# Designing a minibinder against a Strongyloidea glutaredoxin domain

The target is a glutaredoxin domain-containing protein from Strongyloidea, and the sequence used may be just one domain of it. Its binding site combines a helical face, neighboring β-strands and their loops. The 66-residue minibinder meets this site with two helices, a strand and loops of its own.

Target sequence: MEHERVAEEAKRLAEEAAKQRLKELEERERKKNVLEATLLTYDVNMHKKKASENRSPAEIIDEYIASKPIVVFSKTWCPFCKKAKAALATFRLNQRHFEYVELDERTDLPGDKIQDEFEKRYGSRSVPKVIFAFSFYEKKVA

Starting binder: EELSDEETIEEAKELKEKLNEAIANLEEDDEETDKKIKYYFRKMIELMKKGKPNMPVVIDFPPPSQ

The predicted pose of the binder on its target:
């Protein structure tokens, strides 16, 4: 009967799709495990800081310094900040190697308290702060 | 081409001093000072490739007045 052959073919196709989906799920789990191990190997400090959602200003600064070799804390309207950015822009640095943190735009960061911490650490709360970390971790996330 | 931590720290301090001198003289249309700042930023970036002593170097614009 034509109906029986169609039903058997549909069953076979469903079995193939289930095998393919299972294989995809297994591959996804393997990649997740590799990514997790890689992160633990290269960026343990980064994971610890992400787990601390209510980070102090000091912890925020340390997190940025640990994450990229060059970090610029700035404000978008600041003339000296624009000068610092212009000087760095000519090097066409890989965006994995530096970050601008615009304190006037980052509503998720306590900008004024971060500047207070700058005063404690560096003797000035002003921006820009151009920070050369000398402790860059290369984060390889596939 | 790798440097020891002590060598890297000493060069970084020298570059920071030169940067502070240039930035302290920075004016709106001072192309010569802009070139000095860019030159010393380049030297700092090159130094970061040679050593990683885990000592951040912070450059202020302008340097803190004391």
């Amino acid at each position: 009967m034509e109906h029986e052959r169609v039903a058997e073919e549909a069953k076979r196709l469903a079995e193939e799709a289930a095998k393919q989906r299972l294989k995809e799920l297994e591959e996804r789990e393997r990649k997740k495990n590799v990514l997790e191990a890689t992160l633990l190997t290269y960026d343990v400090n980064m994971h610890k800081k992400k787990a601390s959602e209510n980070r102090s200003p000091a912890e925020i600064i340390d997190e940025y310094i640990a994450s990229k070799p060059i970090v610029v804390f700035s404000k978008t309207w600041c003339p000296f900040c624009k000068k610092a950015k212009a000087a760095l822009a000519t090097f066409r640095l890989n965006q994995r190697h530096f970050e601008y943190v615009e304190l006037d735009e980052r509503t998720d960061l306590p900008g004024d308290k971060i500047q207070d911490e700058f005063e404690k650490r560096y003797g000035s709360r002003s921006v820009p702060k151009v920070i050369f970390a000398f402790s860059f971790y290369e984060k390889k996330v596939a | 081409e790798e440097l020891s931590d002590e060598e890297t720290i000493e060069e970084a301090k020298e570059l920071k001093e030169k940067l502070n001198e240039a930035i302290a003289n920075l004016e709106e249309d001072d192309e010569e000072t802009d070139k000095k700042i860019k030159y010393y930023f380049r030297k700092m970036i090159e130094l970061m490739k040679k050593g990683k002593p885990n000592m951040p170097v912070v450059i202020d614009f302008p340097p803190p007045s004391q």

All structures and binding outcomes here are computed, and none comes from an experiment. Each design adds mutations to the best design so far and is compared with it. Mutations are always in the binder, and they carry forward only where stated.

## L26V, V57L and F61W

What happens with a smaller residue in helix 1 and larger ones in the strand and following loop? Predicted binding is sharply reduced. Binder V26 loses target K83, while L57 keeps the strand pairing with target F132. W61 gains hydrogen bonds to target S126 and P128 but gives up V130, and several binder residues lose touch with target F134. The larger ring may fit poorly, though the mutations cannot be separated.

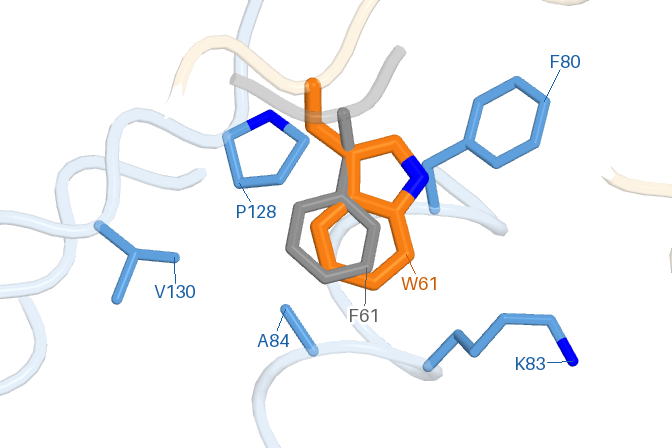
F61W near target F80, K83, A84, P128 and V130, with the old side chain gray, the new one orange and the target's residues blue. Here and below, any dashes link polar atoms that lie close in one sampled model; some don't hold up in repeat predictions, and the text doesn't count them.

## P53A, P56V and P62K

What comes of replacing these prolines in and around the binder's strand? Predicted binding is improved, and all three mutations carry forward into a new best design so far. V56 keeps the contact with target I65 and adds A133. A53 only grazes target F134, and K62 lies against target F80 as the proline did. The backbone hydrogen bond to target F134 passes from binder N54 to M55, and binder D29 gains a salt bridge with target K83. Valine suits β-strands much better than proline, a plausible but unisolated cause.

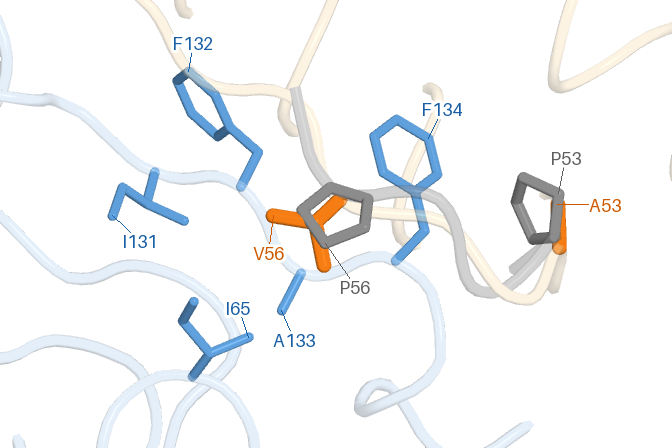
P56V and P53A near target I65, A133 and F134.

## K49R, K52E and N54L

How does the binder take changes at the end of helix 2 and in the next loop? It is predicted to bind worse. R49 newly reaches target Y137 and L54 settles against target S135, while E52 has no lasting contact. Binder D29 loses its salt bridge, but these peripheral shifts offer no clear explanation.

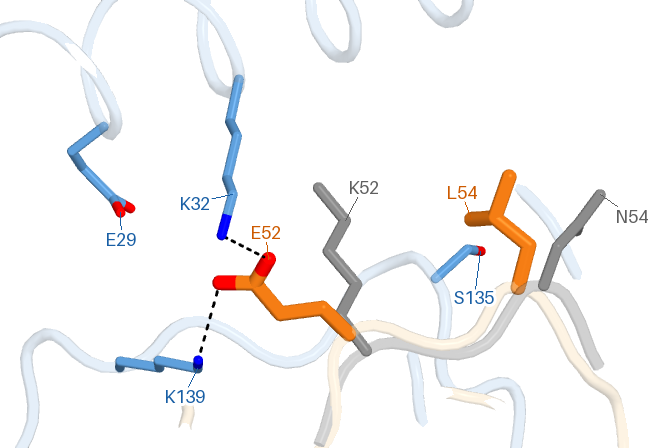
N54L and K52E near target S135 and K139, with the old binder overlaid on the new pose.

## M55Q and I59F

What do a polar residue and an aromatic one do in the strand? Together they are expected to hurt badly. Both keep their backbone hydrogen bonds, but Q55 loses methionine's nonpolar contact with target F134. F59 still meets target F132, while binder L26 leaves target F80. Strand pairing alone seems insufficient without well-fitting side chains.

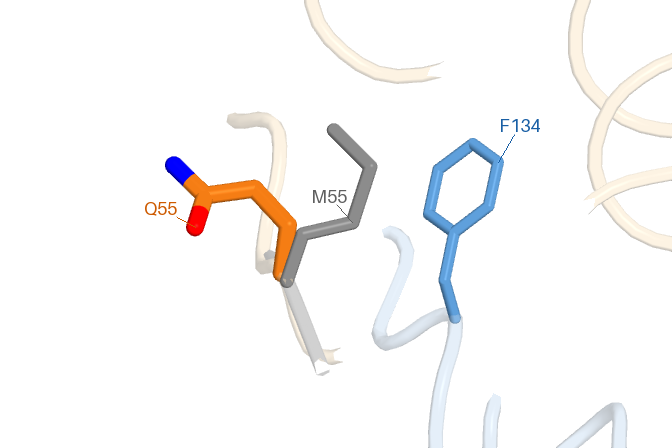
M55Q beside target F134.

## D29E, F41E and D60S

What follows from lengthening a loop acid, adding an acid to helix 2 and removing one from the strand? Predicted binding is drastically reduced, and the binder can no longer be placed reliably. Previously, F41 sat among target A87, L88, F91, V130 and F132, where a charge would be costly to bury. D60 held target S124, S126 and K129 through polar contacts, and D29 paired with target K83. F41E is the likeliest cause on chemical grounds, but it is not tested alone.

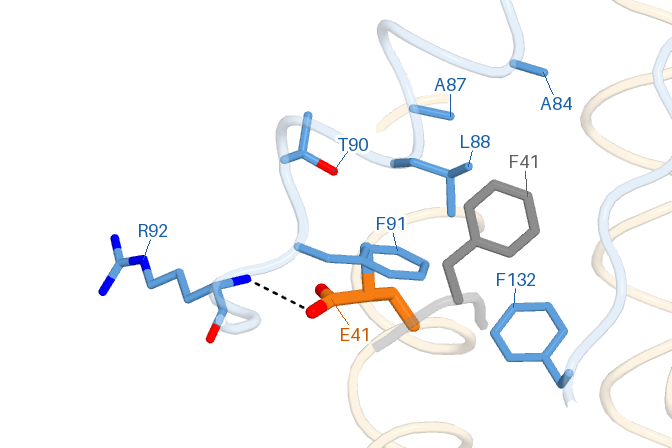
F41E with target A87, L88, F91 and F132.

## V58A, D60R and F61Y

What about changing size, charge and polarity around the strand's end? The design is predicted to bind far worse. A58 loses target I131. R60 bonds to the backbone of target Y122 but gives up the hydrogen bonds to S124 and S126 and the salt bridge with K129, now a like-charged neighbor. Y61 loses target V130, as tryptophan did. Each loss could contribute.

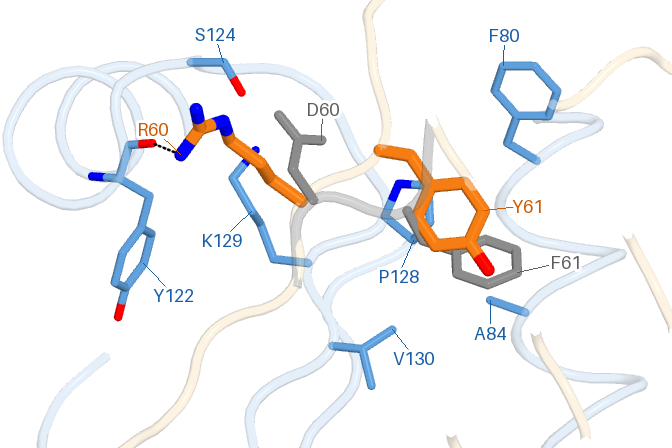
F61Y and D60R near target F80, Y122, S124, K129 and V130.

## E2M and M48Q

What if the N-terminus gains a methionine and helix 2 trades one for glutamine? These mutations are expected to help, and both join the best design so far. Position 2 has no lasting target contact either way. Q48 gives up target I70, but stays against F132 and F134 and hydrogen-bonds to the backbone of P69 and A133. Its amide probably satisfies backbone groups that methionine could only cover. Binder I59 also gains contact with target V130.

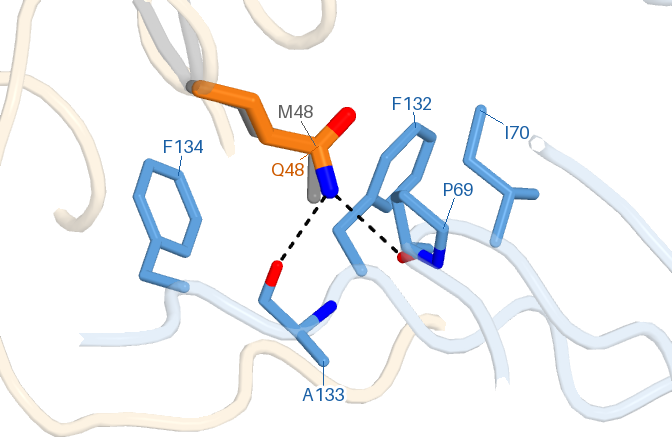
M48Q near target P69, A133 and F134, with the old binder overlaid on the new pose.

## K38T and Q48M

How does a shorter residue at 38 combine with methionine at 48, both in helix 2? Predicted binding is reduced. T38 trades target A87 and T90 for F91. M48 regains target I70 but cannot make glutamine's hydrogen bonds, which may matter more than the added nonpolar contact.

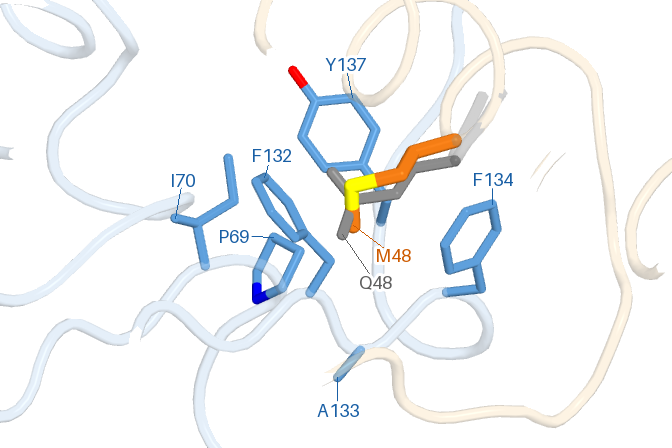
Q48M near target P69, I70, A133 and F134.

## Q48M, K52R and P63A

What does methionine at 48 do alongside these loop mutations? The combination is expected to hurt severely. The hydrogen bonds from position 48 disappear again, and R52 only brushes target F136. A63 scarcely reaches target F80, where proline rested. Losing that ring may cost both contact and loop rigidity.

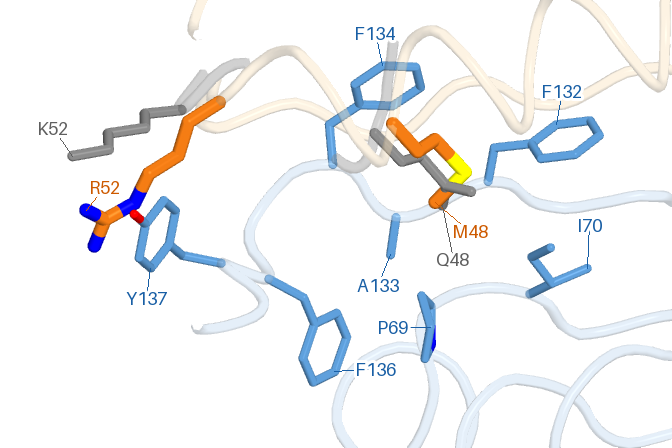
Q48M and K52R near target P69, A133, F134 and F136.

## E27H, K38T and K52R

What happens when a helix 1 histidine accompanies T38 and R52? Predicted binding is essentially unchanged. H27 loses a faint contact with target F80, T38 again shifts to target F91, and R52 lies by the like-charged target K139. Unless their effects cancel, these positions are tolerant, which points to Q48M as the likelier problem in the earlier combinations.

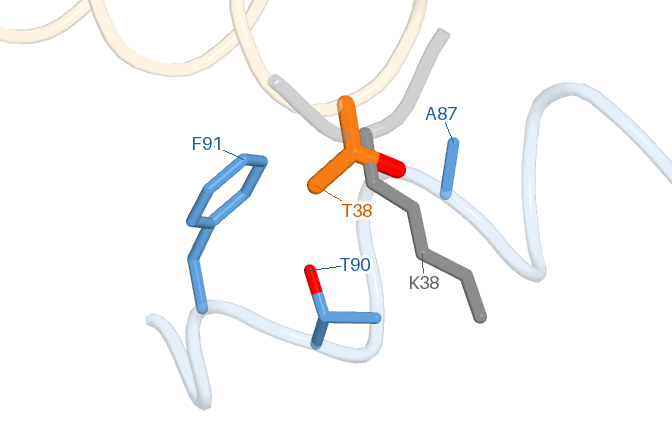
K38T near target A87, T90 and F91.

## K38T, Q48M and K52R

How do T38 and R52 fare with methionine at 48? This design is predicted to bind worse. T38 meets target F91, and R52 skims target E138 and K140. M48 extends to target Y137 but lacks the bonds to the target backbone. The previous design has both T38 and R52 without a predicted loss, so suspicion again falls on Q48M.

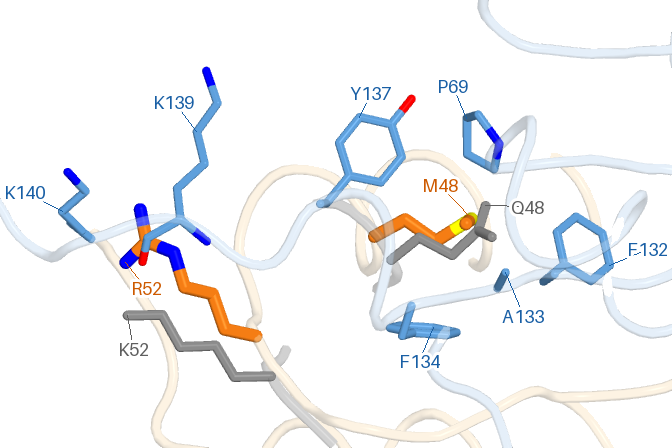
Q48M and K52R near target P69, A133, Y137 and K140.

## Q48M and K52R

What does this pair do by itself? It is expected to hurt. R52 gains a hydrogen bond with target E138, which apparently cannot offset those lost at 48. The drop is smaller than with the same pair plus P63A, suggesting that binder P63 makes its own contribution against target F80.

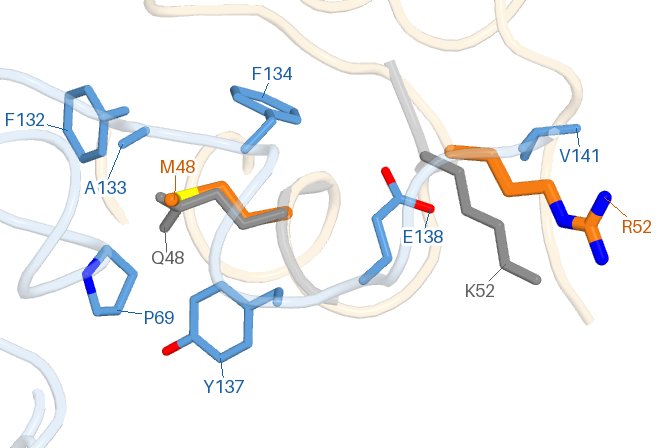
Q48M and K52R near target P69, A133, Y137 and E138.

## L47F and D60N

What results from an aromatic residue in helix 2 and a neutral amide in the strand? Predicted binding falls steeply. F47 touches target F134 as leucine did. N60 is about the size of aspartate, yet it loses the salt bridge with target K129 and the bonds to S124 and S126, turning to the backbone of Y122. All three replacements of D60 accompany large predicted losses, so its charge probably matters, although none is tested alone.

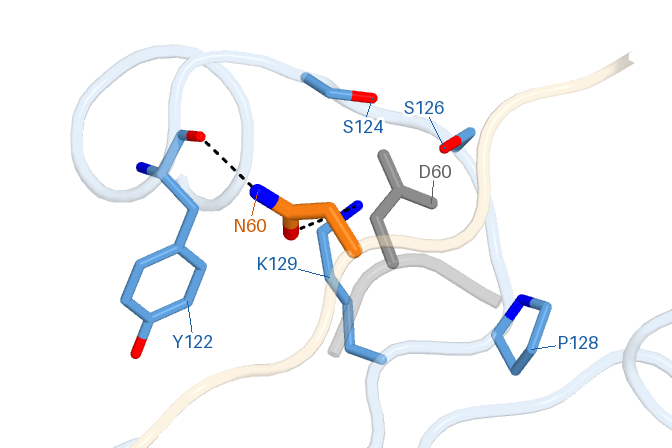
D60N near target Y122, S124, S126 and K129.

## D29A and R42K

What if a loop acid is removed and an arginine in helix 2 becomes lysine? Predicted binding stays about the same. K42 lies against target F91 as arginine did, presumably through its hydrocarbon stem. A29 cannot form the salt bridge with target K83. That bridge therefore looks dispensable, and its loss is a weak explanation for other designs' results.

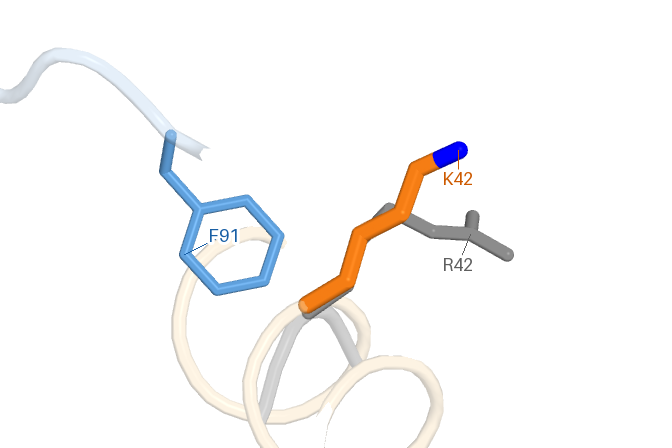
R42K beside target F91.

## K52R and K62P

How does restoring proline at 62 work with arginine at 52? The binder is predicted to bind worse. R52 makes no lasting contact, and P62 still touches target F80, but binder D60 loses its bond to target S124 and I59 loses its side-chain contact with target V130. Since R52 is tolerated in another design, proline may be constraining the loop and disturbing the adjacent strand.

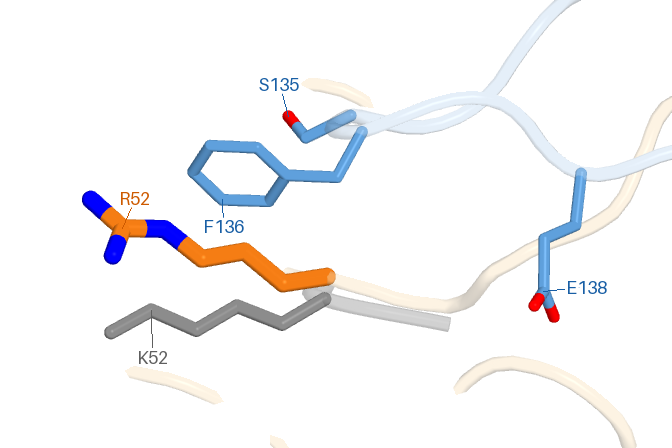
K52R near target S135, F136 and E138.

## K38A and Q48F

What do a small residue at 38 and a large ring at 48 do to helix 2? Predicted binding is greatly reduced. A38 keeps target A87 but loses T90. F48 touches target P69, A133 and F134, yet loses F132 and makes no hydrogen bonds. As with methionine, nonpolar contact seems a poor substitute for the amide.

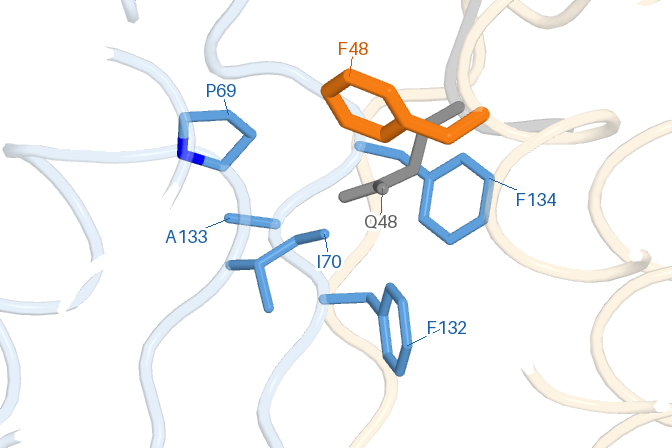
Q48F near target P69, F132, A133 and F134.

## D5N and I59A

What comes of neutralizing an acid in helix 1 and trimming a strand side chain? The pair is expected to hurt. Position 5 stays away from the target. A59 keeps its backbone hydrogen bond with target V130 but loses the side-chain contacts with V130 and F132, probably leaving a gap. Together with the I59F design, this suggests that a medium-sized side chain fits best.

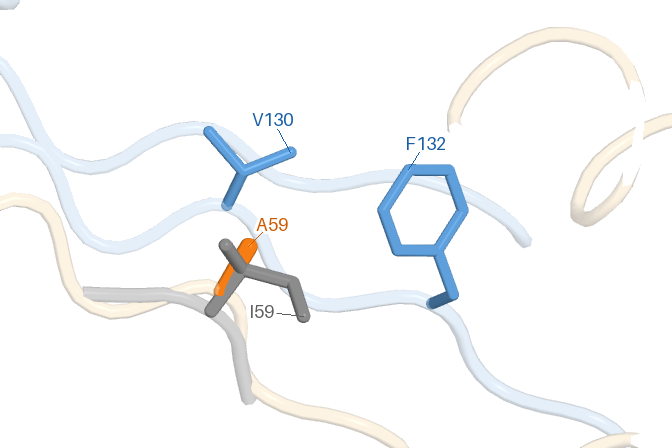
I59A beside target V130 and F132.

## Q48I and M55P

How do isoleucine in helix 2 and proline in the strand fare? The design is predicted to bind much worse. I48 reaches target Y137 but loses the bonds to the backbone of P69 and A133. P55 keeps its contacts with target F134, while binder V57 loses that ring. The missing amide and a stiffer strand could both contribute.

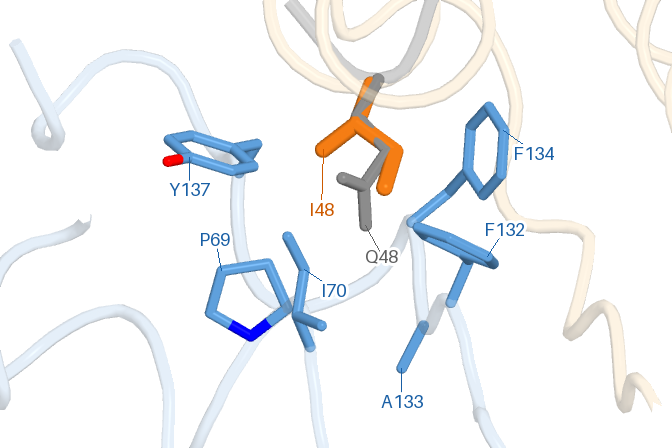
Q48I near target P69, A133, F134 and Y137.

## I45R and K52R

What happens with arginines in helix 2 and the following loop? Predicted binding is reduced. R52 remains marginal beside target E138. R45 hydrogen-bonds to target H97 and touches P69, but abandons I70 and L93, while binder F41 loses target F91. The long, charged side chain probably disrupts a nonpolar cluster that isoleucine fills.

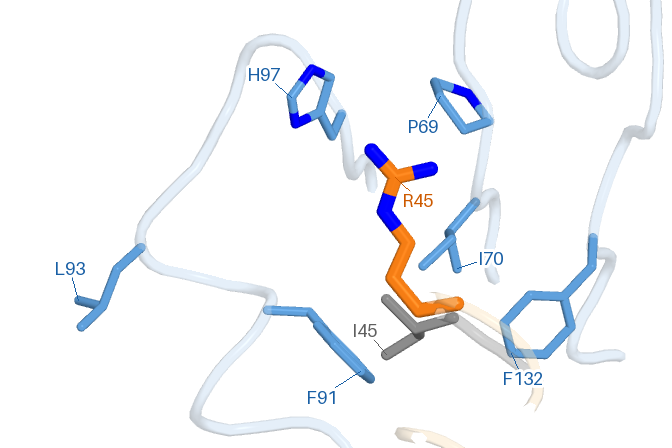
I45R near target I70, F91, L93 and H97.

## What this target wants from a binder

The best design overall carries P53A, P56V and P62K together with E2M and M48Q. It is predicted to bind better than the starting binder, with a confidently modelled interface.

Final binder: EMLSDEETIEEAKELKEKLNEAIANLEEDDEETDKKIKYYFRKMIELQKKGKANMVVVIDFKPPSQ

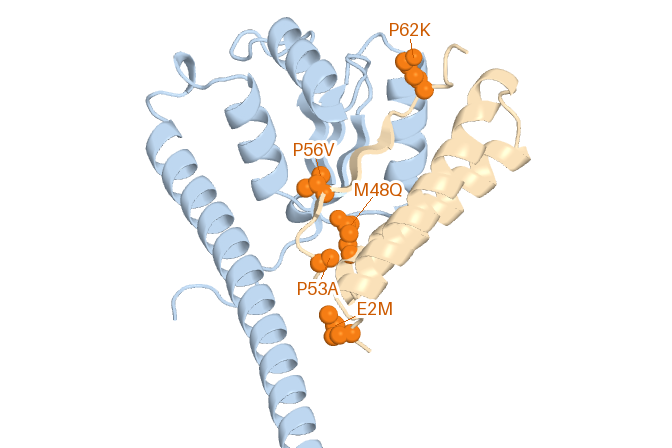
The final complex, with the target pale blue, the binder pale orange and side chains that differ from the start as orange spheres.

Because mutations come in groups, preferences at single positions are inferences. The predictions favor a nonpolar core, with binder F41, I45 and I59 covering the target patch of I70, L88, F91, V130 and F132. Binder M44, L47 and M55 surround target F134. Backbone bonds from binder M55, V57 and I59 pair with the target's strand, and V56 adds contact with target I65 and A133. Beyond the strand, binder F61 rests against target A84, P128 and V130, and P63 against target F80.

The predictions also favor two polar anchors: glutamine at binder 48 for the backbone of target P69 and A133, and aspartate at binder 60 for target S124, S126 and K129. Binder positions 27, 29, 38, 42 and 52 appear more forgiving.

They disfavor charges at binder 41 and 45, nonpolar residues at 48, losing the acid at 60, a much smaller or larger residue at 59, bulkier rings at 61, and proline at 55, 56 or 62.